# A minibinder against prefoldin subunit 4, position by position

The starting design was a 72-residue minibinder that laid its first and third helices against fungal prefoldin subunit 4. Every structure here was predicted, and every effect came from comparing modelled interfaces rather than from measurement.

Target sequence: MNRMLDRKDETDAEVNWDDQCKINTFSRLNQRLQYRKGYLKEKKLEKESIEDITEELELIDEERFFYKIGDIFIMLPIEEVKERLEKNQNEVDKNVDELEKEISKLDCYMEELKSDLYKKFGKAINLET

Starting binder sequence: SSLREVLAAPLSIVIQAAIQSAGGDDDDEIRSPPSTVEEAPRVLERLSPRSSPRLVEAARRLLERAERRLEQ

Computed backbone of the complex, before any changes:
């Protein structure tokens, strides 16, 4: 191996097919992890936006207020606007929870693969993301 | 829905209310909320003299929060 980090860190381990499969799997999981993390960030921003408008509506003394359905603004009774925001909040909360669980599972699988590969290859491999 | 639409939705709802509160001036060029957070400050400044102070201030608070989130 021409990319040894240190003579004392040199390993005699050779990459077999099983090792190649683990490396390929780790790479695919990392790509999926990055996409899921990006989407989680977007959903958390959506969650915070809904919380903000909900708080503002408690300060606004109006019997009716606008709500956005698709691209259309429609005037609805304020209690219906609050109900629709609550339902939307619950859906977003569920999506965030599911994404966090999936990210945790991906992290766990990747740590297992990382551990296996580092045990065999030591400093001869870099799996840091 | 896109991240941009989500971030704009609660602000756009309040701005729409502020537009309606400003009344039916035939020369009013503001007929709908802006599509971006970047455009919102100019729209609010144009609405402020004619709209409900409470709605304009609510929109300003939401705008400040949206801007902080986009910086992260």
């Amino acid at each position: 191996m021409n990319r040894m980090l240190d003579r004392k860190d040199e390993t005699d381990a050779e990459v077999n097919w099983d090792d190649q499969c683990k490396i390929n799997t780790f790479s695919r999981l990392n790509q999926r992890l990055q996409y899921r993390k990006g989407y989680l960030k977007e959903k958390k921003l959506e969650k915070e936006s809904i919380e903000d408008i909900t708080e503002e509506l408690e300060l606004i003394d109006e019997e009716r207020f606008f709500y956005k359905i698709g691209d259309i603004f429609i005037m609805l009774p304020i209690e219906e606007v609050k109900e629709r925001l609550e339902k939307n909040q619950n859906e977003v909360d569920k999506n965030v929870d599911e994404l966090e669980k999936e990210i945790s599972k991906l992290d766990c699988y990747m740590e297992e693969l990382k551990s296996d590969l580092y045990k065999k290859f030591g400093k001869a491999i870099n799996l840091e993301t | 829905s896109s991240l941009r639409e989500v971030l704009a939705a609660p602000l756009s709802i309040v701005i729409q209310a502020a537009i309606q509160s400003a009344g039916g001036d035939d020369d009013d060029e503001i007929r709908s909320p802006p599509s971006t957070v970047e455009e919102a400050p100019r729209v609010l400044e144009r609405l402020s003299p004619r709209s409900s102070p409470r709605l304009v201030e609510a929109a300003r608070r939401l705008l400040e929060r949206a801007e902080r989130r986009l910086e992260q």

Binder helix 1 began along a target helix, with L3, V6 and P10 meeting the stretch from target E42 to I53. It continued onto the target's strands, where binder S12, I13, V14, Q16, A17 and Q20, joined by P33 from a loop, covered an aromatic patch of target F65, F66, Y67 and F73.

In binder helix 3, L55 and L62 supplied nonpolar packing, while R61, R65 and R69 formed salt bridges with an acidic strip of target E48, D52, E55 and E56. This design was the first template, meaning the best design so far, on which each trial was built and against which it was judged.

## Nonpolar contacts of helices 1 and 3

The first trial was L62→E, and the predicted interaction lost a great deal of strength against the template. Binder L62 had rested against target D52, I53 and E56, whereas the variant could not be placed reliably. Glutamate probably removed the nonpolar partner of I53 while bringing a negative charge between acidic side chains.

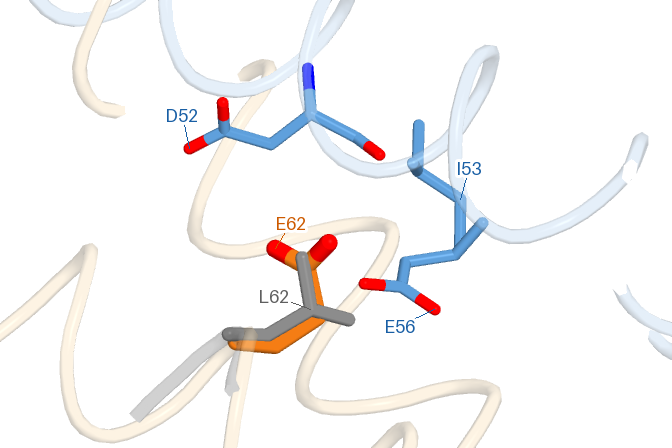
L62→E laid onto the earlier pose, with the old side chain in gray, the new one in orange and target D52, I53 and E56 in blue. Each close-up shows one of several predicted models, with close polar atoms joined by dashes; the text counts only contacts that most of the models share.

With I13→K, the binder was a far weaker predicted hit than the template. The isoleucine in helix 1 had nestled against target F65, F66 and Y67, and no dependable arrangement emerged with lysine. Burying a charge in this aromatic patch would likely cost the lysine its surrounding water with little in return.

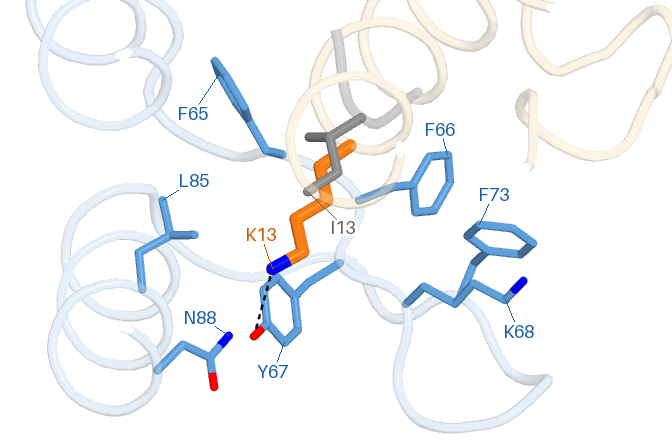
I13→K, with target residues including F65, F66, Y67 and F73.

The binder with L3→V roughly matched the template in predicted binding. Near the start of helix 1, valine reached target E42 and L45 as leucine had, and binder L7 picked up contact with L45. A smaller nonpolar group seemed sufficient at this edge, but the substitution was not kept.

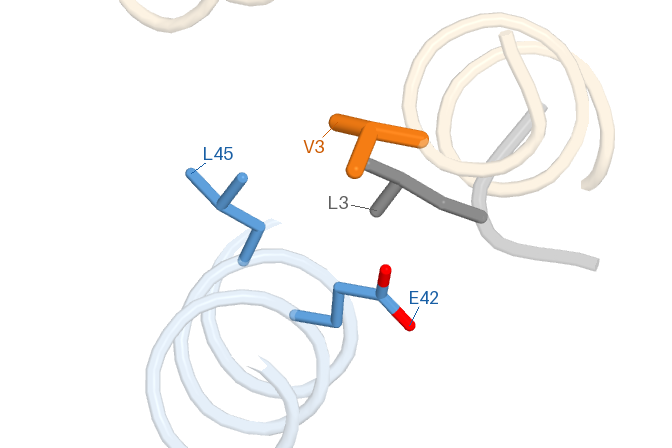
L3→V beside target E42 and L45.

## The binder's loop and helix 2

After S35→R, predicted binding of the target improved. Neither serine nor arginine at this loop position touched the target consistently. Binder L7 gained contact with target L45, but that had also happened with L3→V without benefit, so the contacts did not explain the gain. Longer-range attraction to the acidic target was one possibility. S35→R was carried forward in the template.

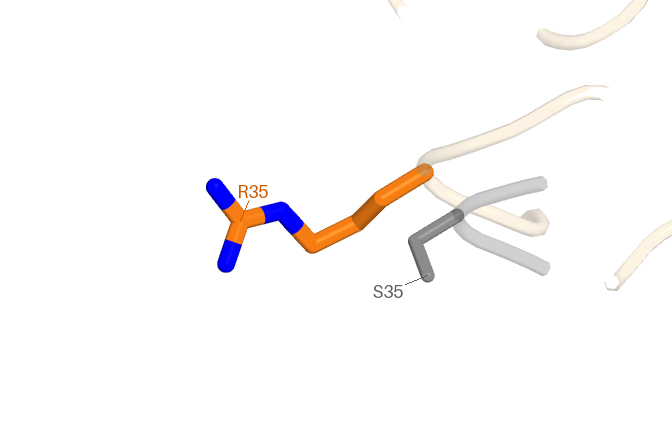
S35→R, with no target residue close enough to be drawn.

The P41→A variant's modelled grip on the target was far looser than before. Neither side chain at this helix 2 position made a steady target contact, and added packing of binder L55 on target I60 did not account for the loss. Proline restricts the backbone and may have helped shape the binder itself. The template kept it.

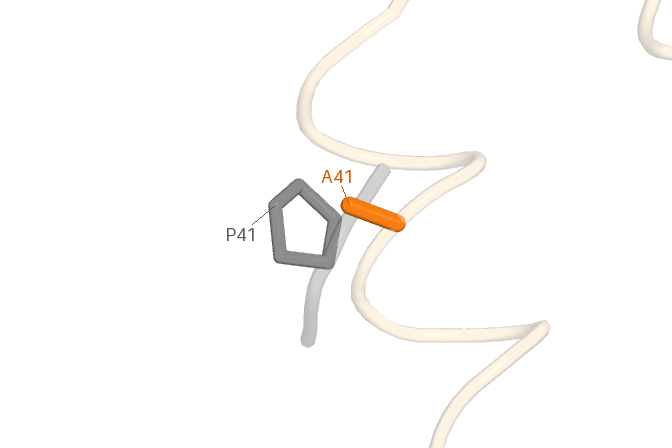
P41→A, with no target residue near enough to show.

## Across the aromatic patch and acidic strip

The Q20→I variant's predicted interaction kept about the strength of the template's. Isoleucine lay against target F66, as glutamine had. Elsewhere, binder V14 and L55 traded target F65 for I60, binder I13 reached target I53, and binder L3 left target L45. This reshuffling brought no evident net advantage, and Q20 stayed.

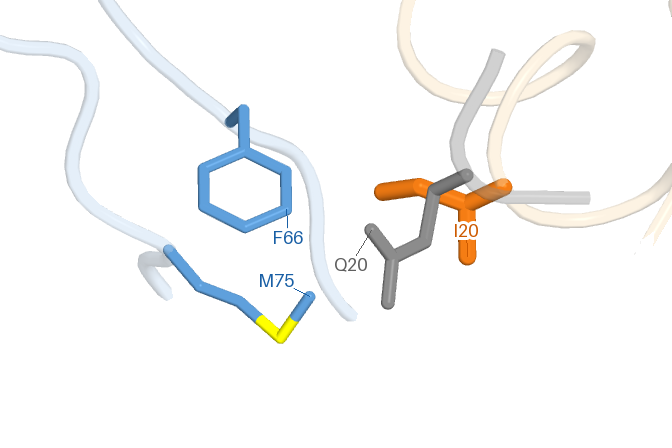
Q20→I beside target F66 and M75.

With R61→M, the binder was a much weaker computed hit than the template. Arginine in helix 3 had formed a salt bridge with target E56, which methionine only grazed. Methionine is also long and flexible but carries no charge, so the missing charge pair was the likely cause.

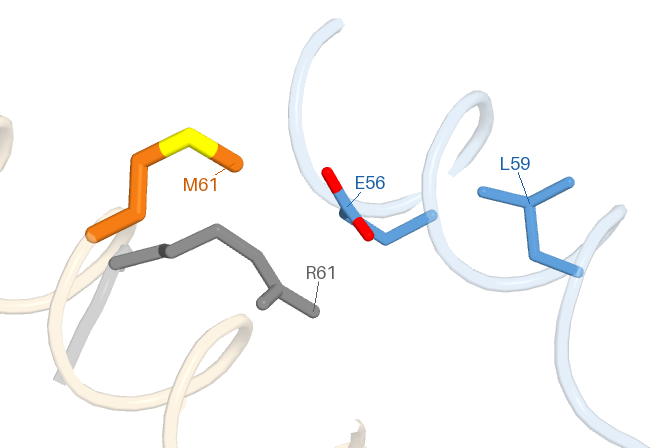
R61→M beside target E56 and L59.

The binder with R65→H was predicted to underperform the template by a wide margin. One turn further along helix 3, R65 had leaned on target D52 and formed salt bridges with D52 and E55. The variant had no trustworthy placement. Histidine is shorter and mostly uncharged at neutral pH, so it probably supplied neither the reach nor the charge.

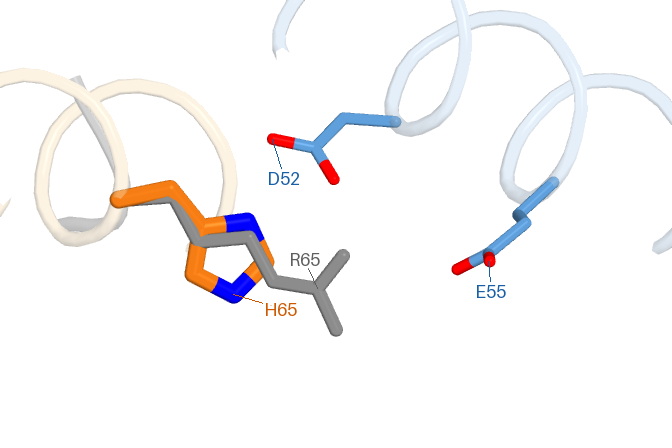
R65→H laid onto the earlier pose, beside target D52 and E55.

After I13→E, predicted binding deteriorated sharply. The isoleucine's packing against target F65, F66 and Y67 gave way to an uncertain binding mode, as it had with lysine. Since both signs of charge fared badly, the likely requirement here was a nonpolar side chain.

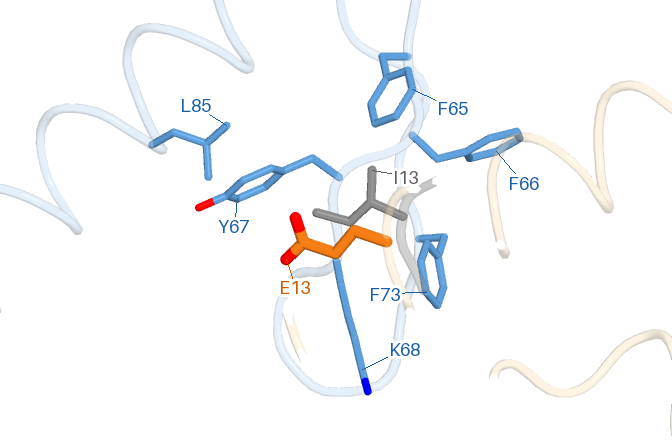
I13→E, with target residues including F65, F66, Y67 and K68.

The V14→T variant's computed grip was much looser than the template's. Valine had pressed against target F65, while threonine only brushed F65 and I53. Among other shifts, binder I13 exchanged target Y67 for F73, and binder L62 lost target I53. Threonine has nearly valine's shape but replaces a methyl with a hydroxyl, which suggested that even modest polarity was costly here.

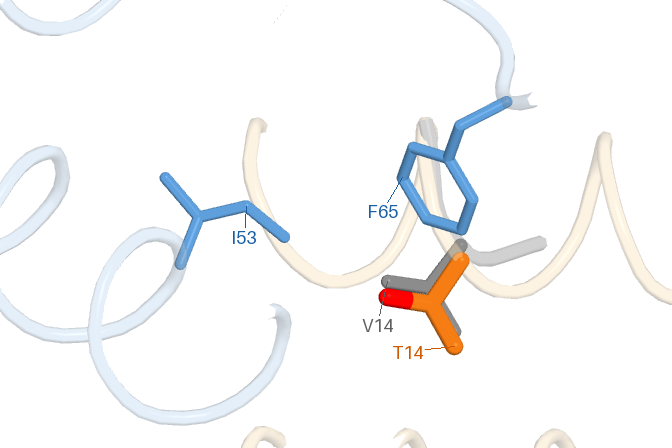
V14→T beside target I53 and F65.

## From helix 2 into helix 3

The S48→A variant's predicted interaction gained strength over the template. This helix 2 position had no lasting target contact before or after, and binder L3 lost its contact with target L45, so the contacts offered no explanation. Alanine favors helices more than serine does and may have steadied the binder's fold. S48→A joined S35→R in the template.

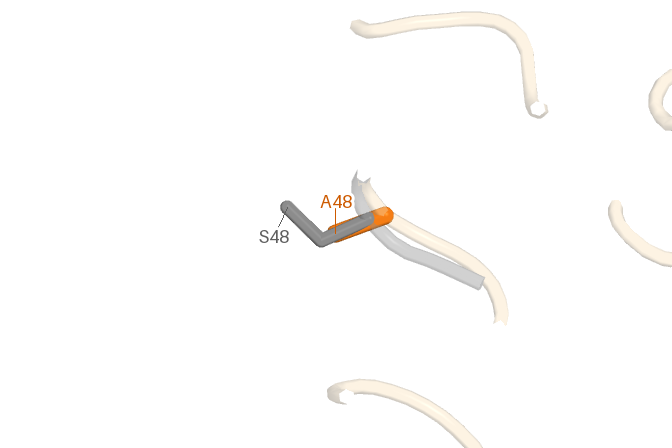
S48→A, with no target residue close enough to appear.

With A58→R, the binder was a weaker predicted hit than the template. Alanine in helix 3 had only skimmed target E56 and I60, whereas arginine formed a salt bridge with E56 and lay against target L59. However, the binder shifted: its S12 lost target F73, and its I13 lost target F66 and Y67, although the early part of helix 1 gained contacts. The bulkier side chain apparently bought its salt bridge at the expense of the aromatic patch, and it was not kept.

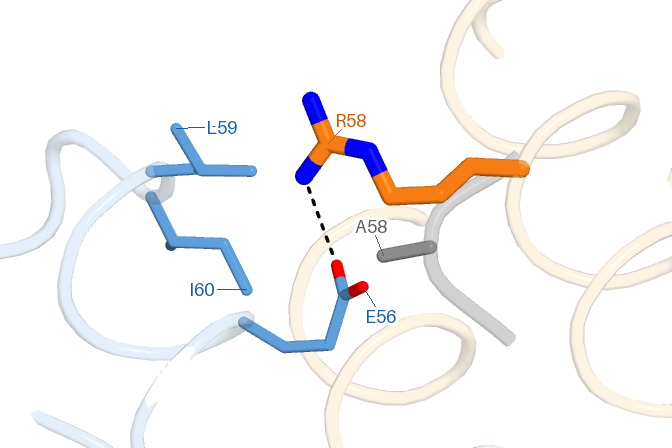
A58→R beside target E56, L59 and I60.

The binder with R69→E fell far short of the template in predicted binding. Late in helix 3, R69 had packed against target L45 and E48, hydrogen-bonded to the E48 backbone, and formed salt bridges with E48 and D52. With glutamate, no convincing complex emerged. Reversing the charge presumably turned attraction to the acidic strip into repulsion.

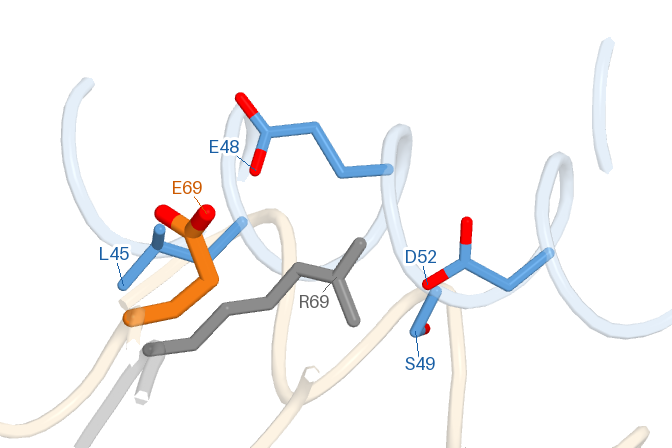
R69→E laid onto the earlier pose, beside target L45, E48, S49 and D52.

## Around target L45 and F73

The L7→Y variant's predicted grip was far looser than before. Leucine in helix 1 had touched target L45, and tyrosine kept that contact while adding target S49. The contacts alone did not explain the loss, though the larger, rigid ring may have fitted poorly against the target helix. Touching more of the target was no guarantee of a better design.

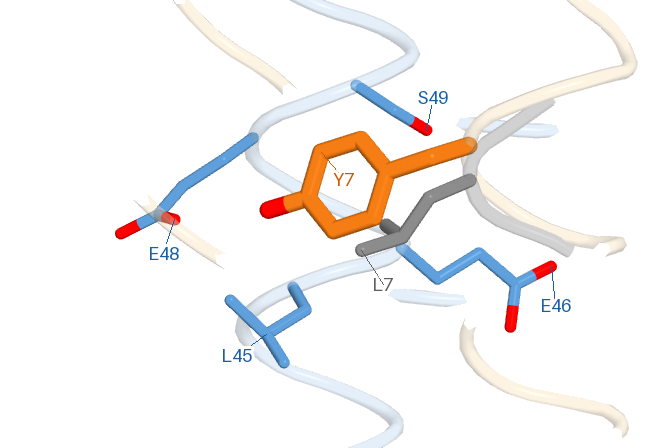
L7→Y beside target L45, E46, E48 and S49.

The S12→T variant's modelled interaction lost much strength against the template. Both side chains met target F73, but contacts changed all along helix 1. Binder I13 lost target Y67 and binder V14 lost target F65, while binder A17 gained target F66 and binder L3 moved from target E42 to L45. The added methyl may have nudged the helix out of its seat on the aromatic patch.

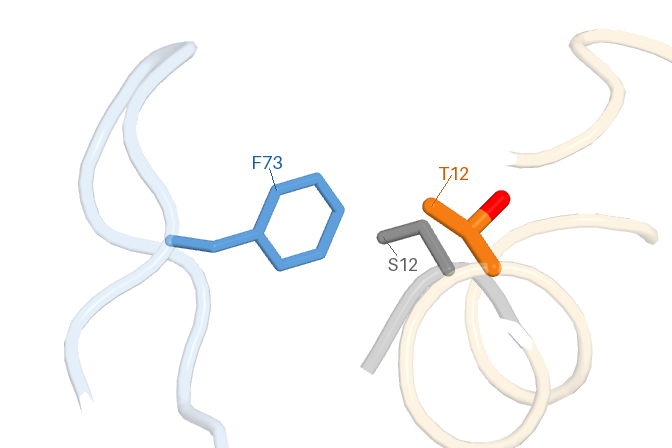
S12→T beside target F73.

With R69→P, the binder was a far weaker modelled hit than the template. Where arginine had engaged target L45, E48 and D52, the proline variant found no reliable position on the target. Proline cannot form salt bridges and may also have distorted the end of helix 3. Together with R69→E, this pointed to a need for the long, positive side chain.

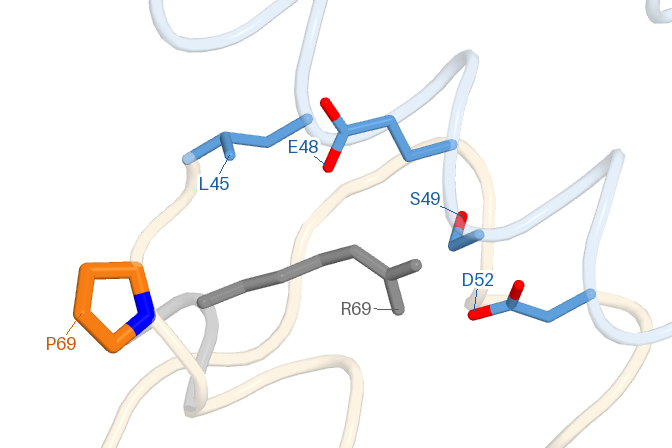
R69→P laid onto the earlier pose, beside target L45, E48, S49 and D52.

The binder with Q16→G was predicted to outbind the template. Glutamine in helix 1 had lain against target F66 and F73, while glycine hardly reached F66. Around it, binder I13 exchanged target F66 for I53, binder V14 exchanged target F65 for I60, binder Q20 gained target M75, and binder L55 left F65. Removing the side chain may have let the helix settle more comfortably, although Q20→I had produced some of the same shifts without a gain. Q16→G entered the template.

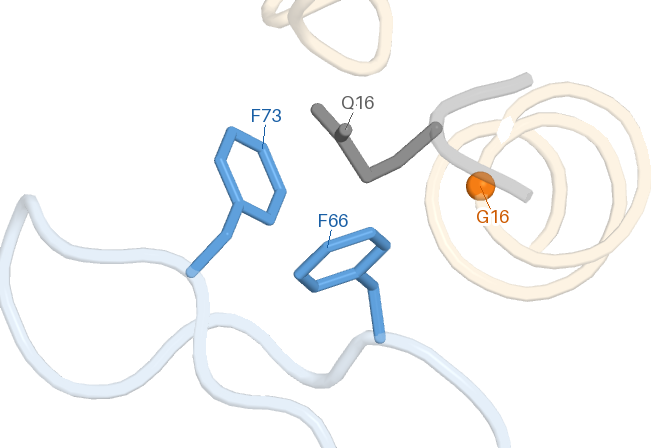
Q16→G beside target F66 and F73.

After L7→I, computed binding deteriorated greatly. Isoleucine kept leucine's contact with target L45, and binder L3 regained L45 as well, so the contacts left the drop unexplained. Taken with L7→Y, the result suggested that leucine's particular shape mattered more than nonpolar character alone. The template was unchanged.

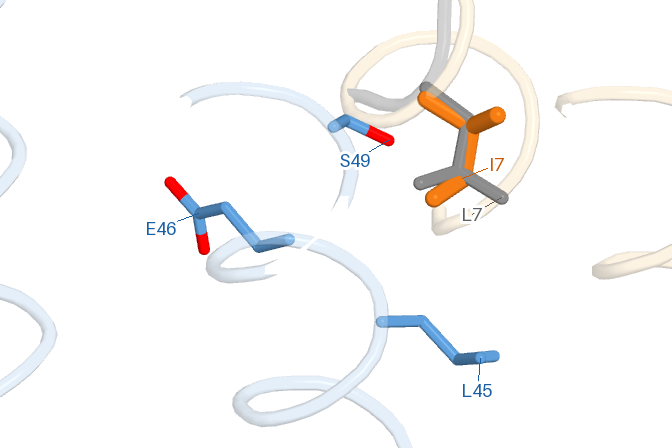
L7→I beside target L45, E46 and S49.

## The whole interface

The best design overall carried Q16→G + S35→R + S48→A. Its predicted binding was far better than that of the starting design, and its interface was modelled with confidence.

Final binder sequence: SSLREVLAAPLSIVIGAAIQSAGGDDDDEIRSPPRTVEEAPRVLERLAPRSSPRLVEAARRLLERAERRLEQ

In this complex, binder R35 did reach the target, resting on F73 and hydrogen-bonding to the backbone of D71, despite the like charge of target K68 nearby. These contacts had not been steady when the arginine was introduced, so they could not simply be credited with that earlier gain.

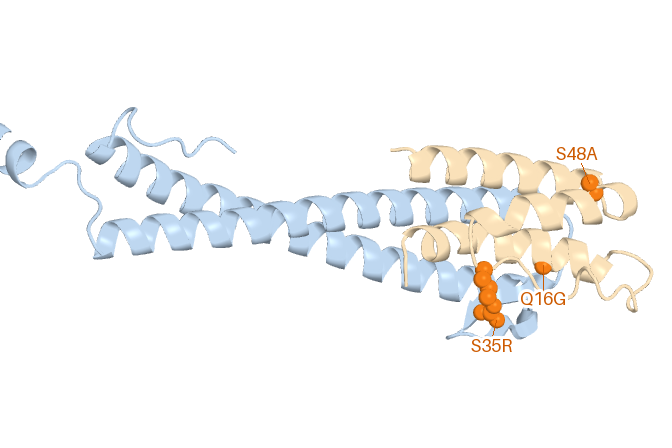
The whole final complex, with the target in pale blue, the binder in pale orange and the side chains that differ from the start as orange spheres.

For this target, the predictions favored a nonpolar center: binder I13 against target I53, F65 and Y67, supported by binder V14 on target I60 and binder L62 on target I53. Alongside it, they favored long, positive side chains on helix 3, with binder R61, R65 and R69 paired to the target's acidic E56, D52 and E48. They preferred small residues at binder positions 12, 16 and 58, leucine at 7, arginine at 35, and proline at 41 and alanine at 48 away from the contact surface. Binder positions 3 and 20 tolerated the nonpolar replacements tried.

The predictions argued against charge or polarity in the nonpolar center, against giving up an arginine that faced the acidic strip, and against added bulk that moved helix 1 on the aromatic patch, even when the larger side chain made a new contact of its own.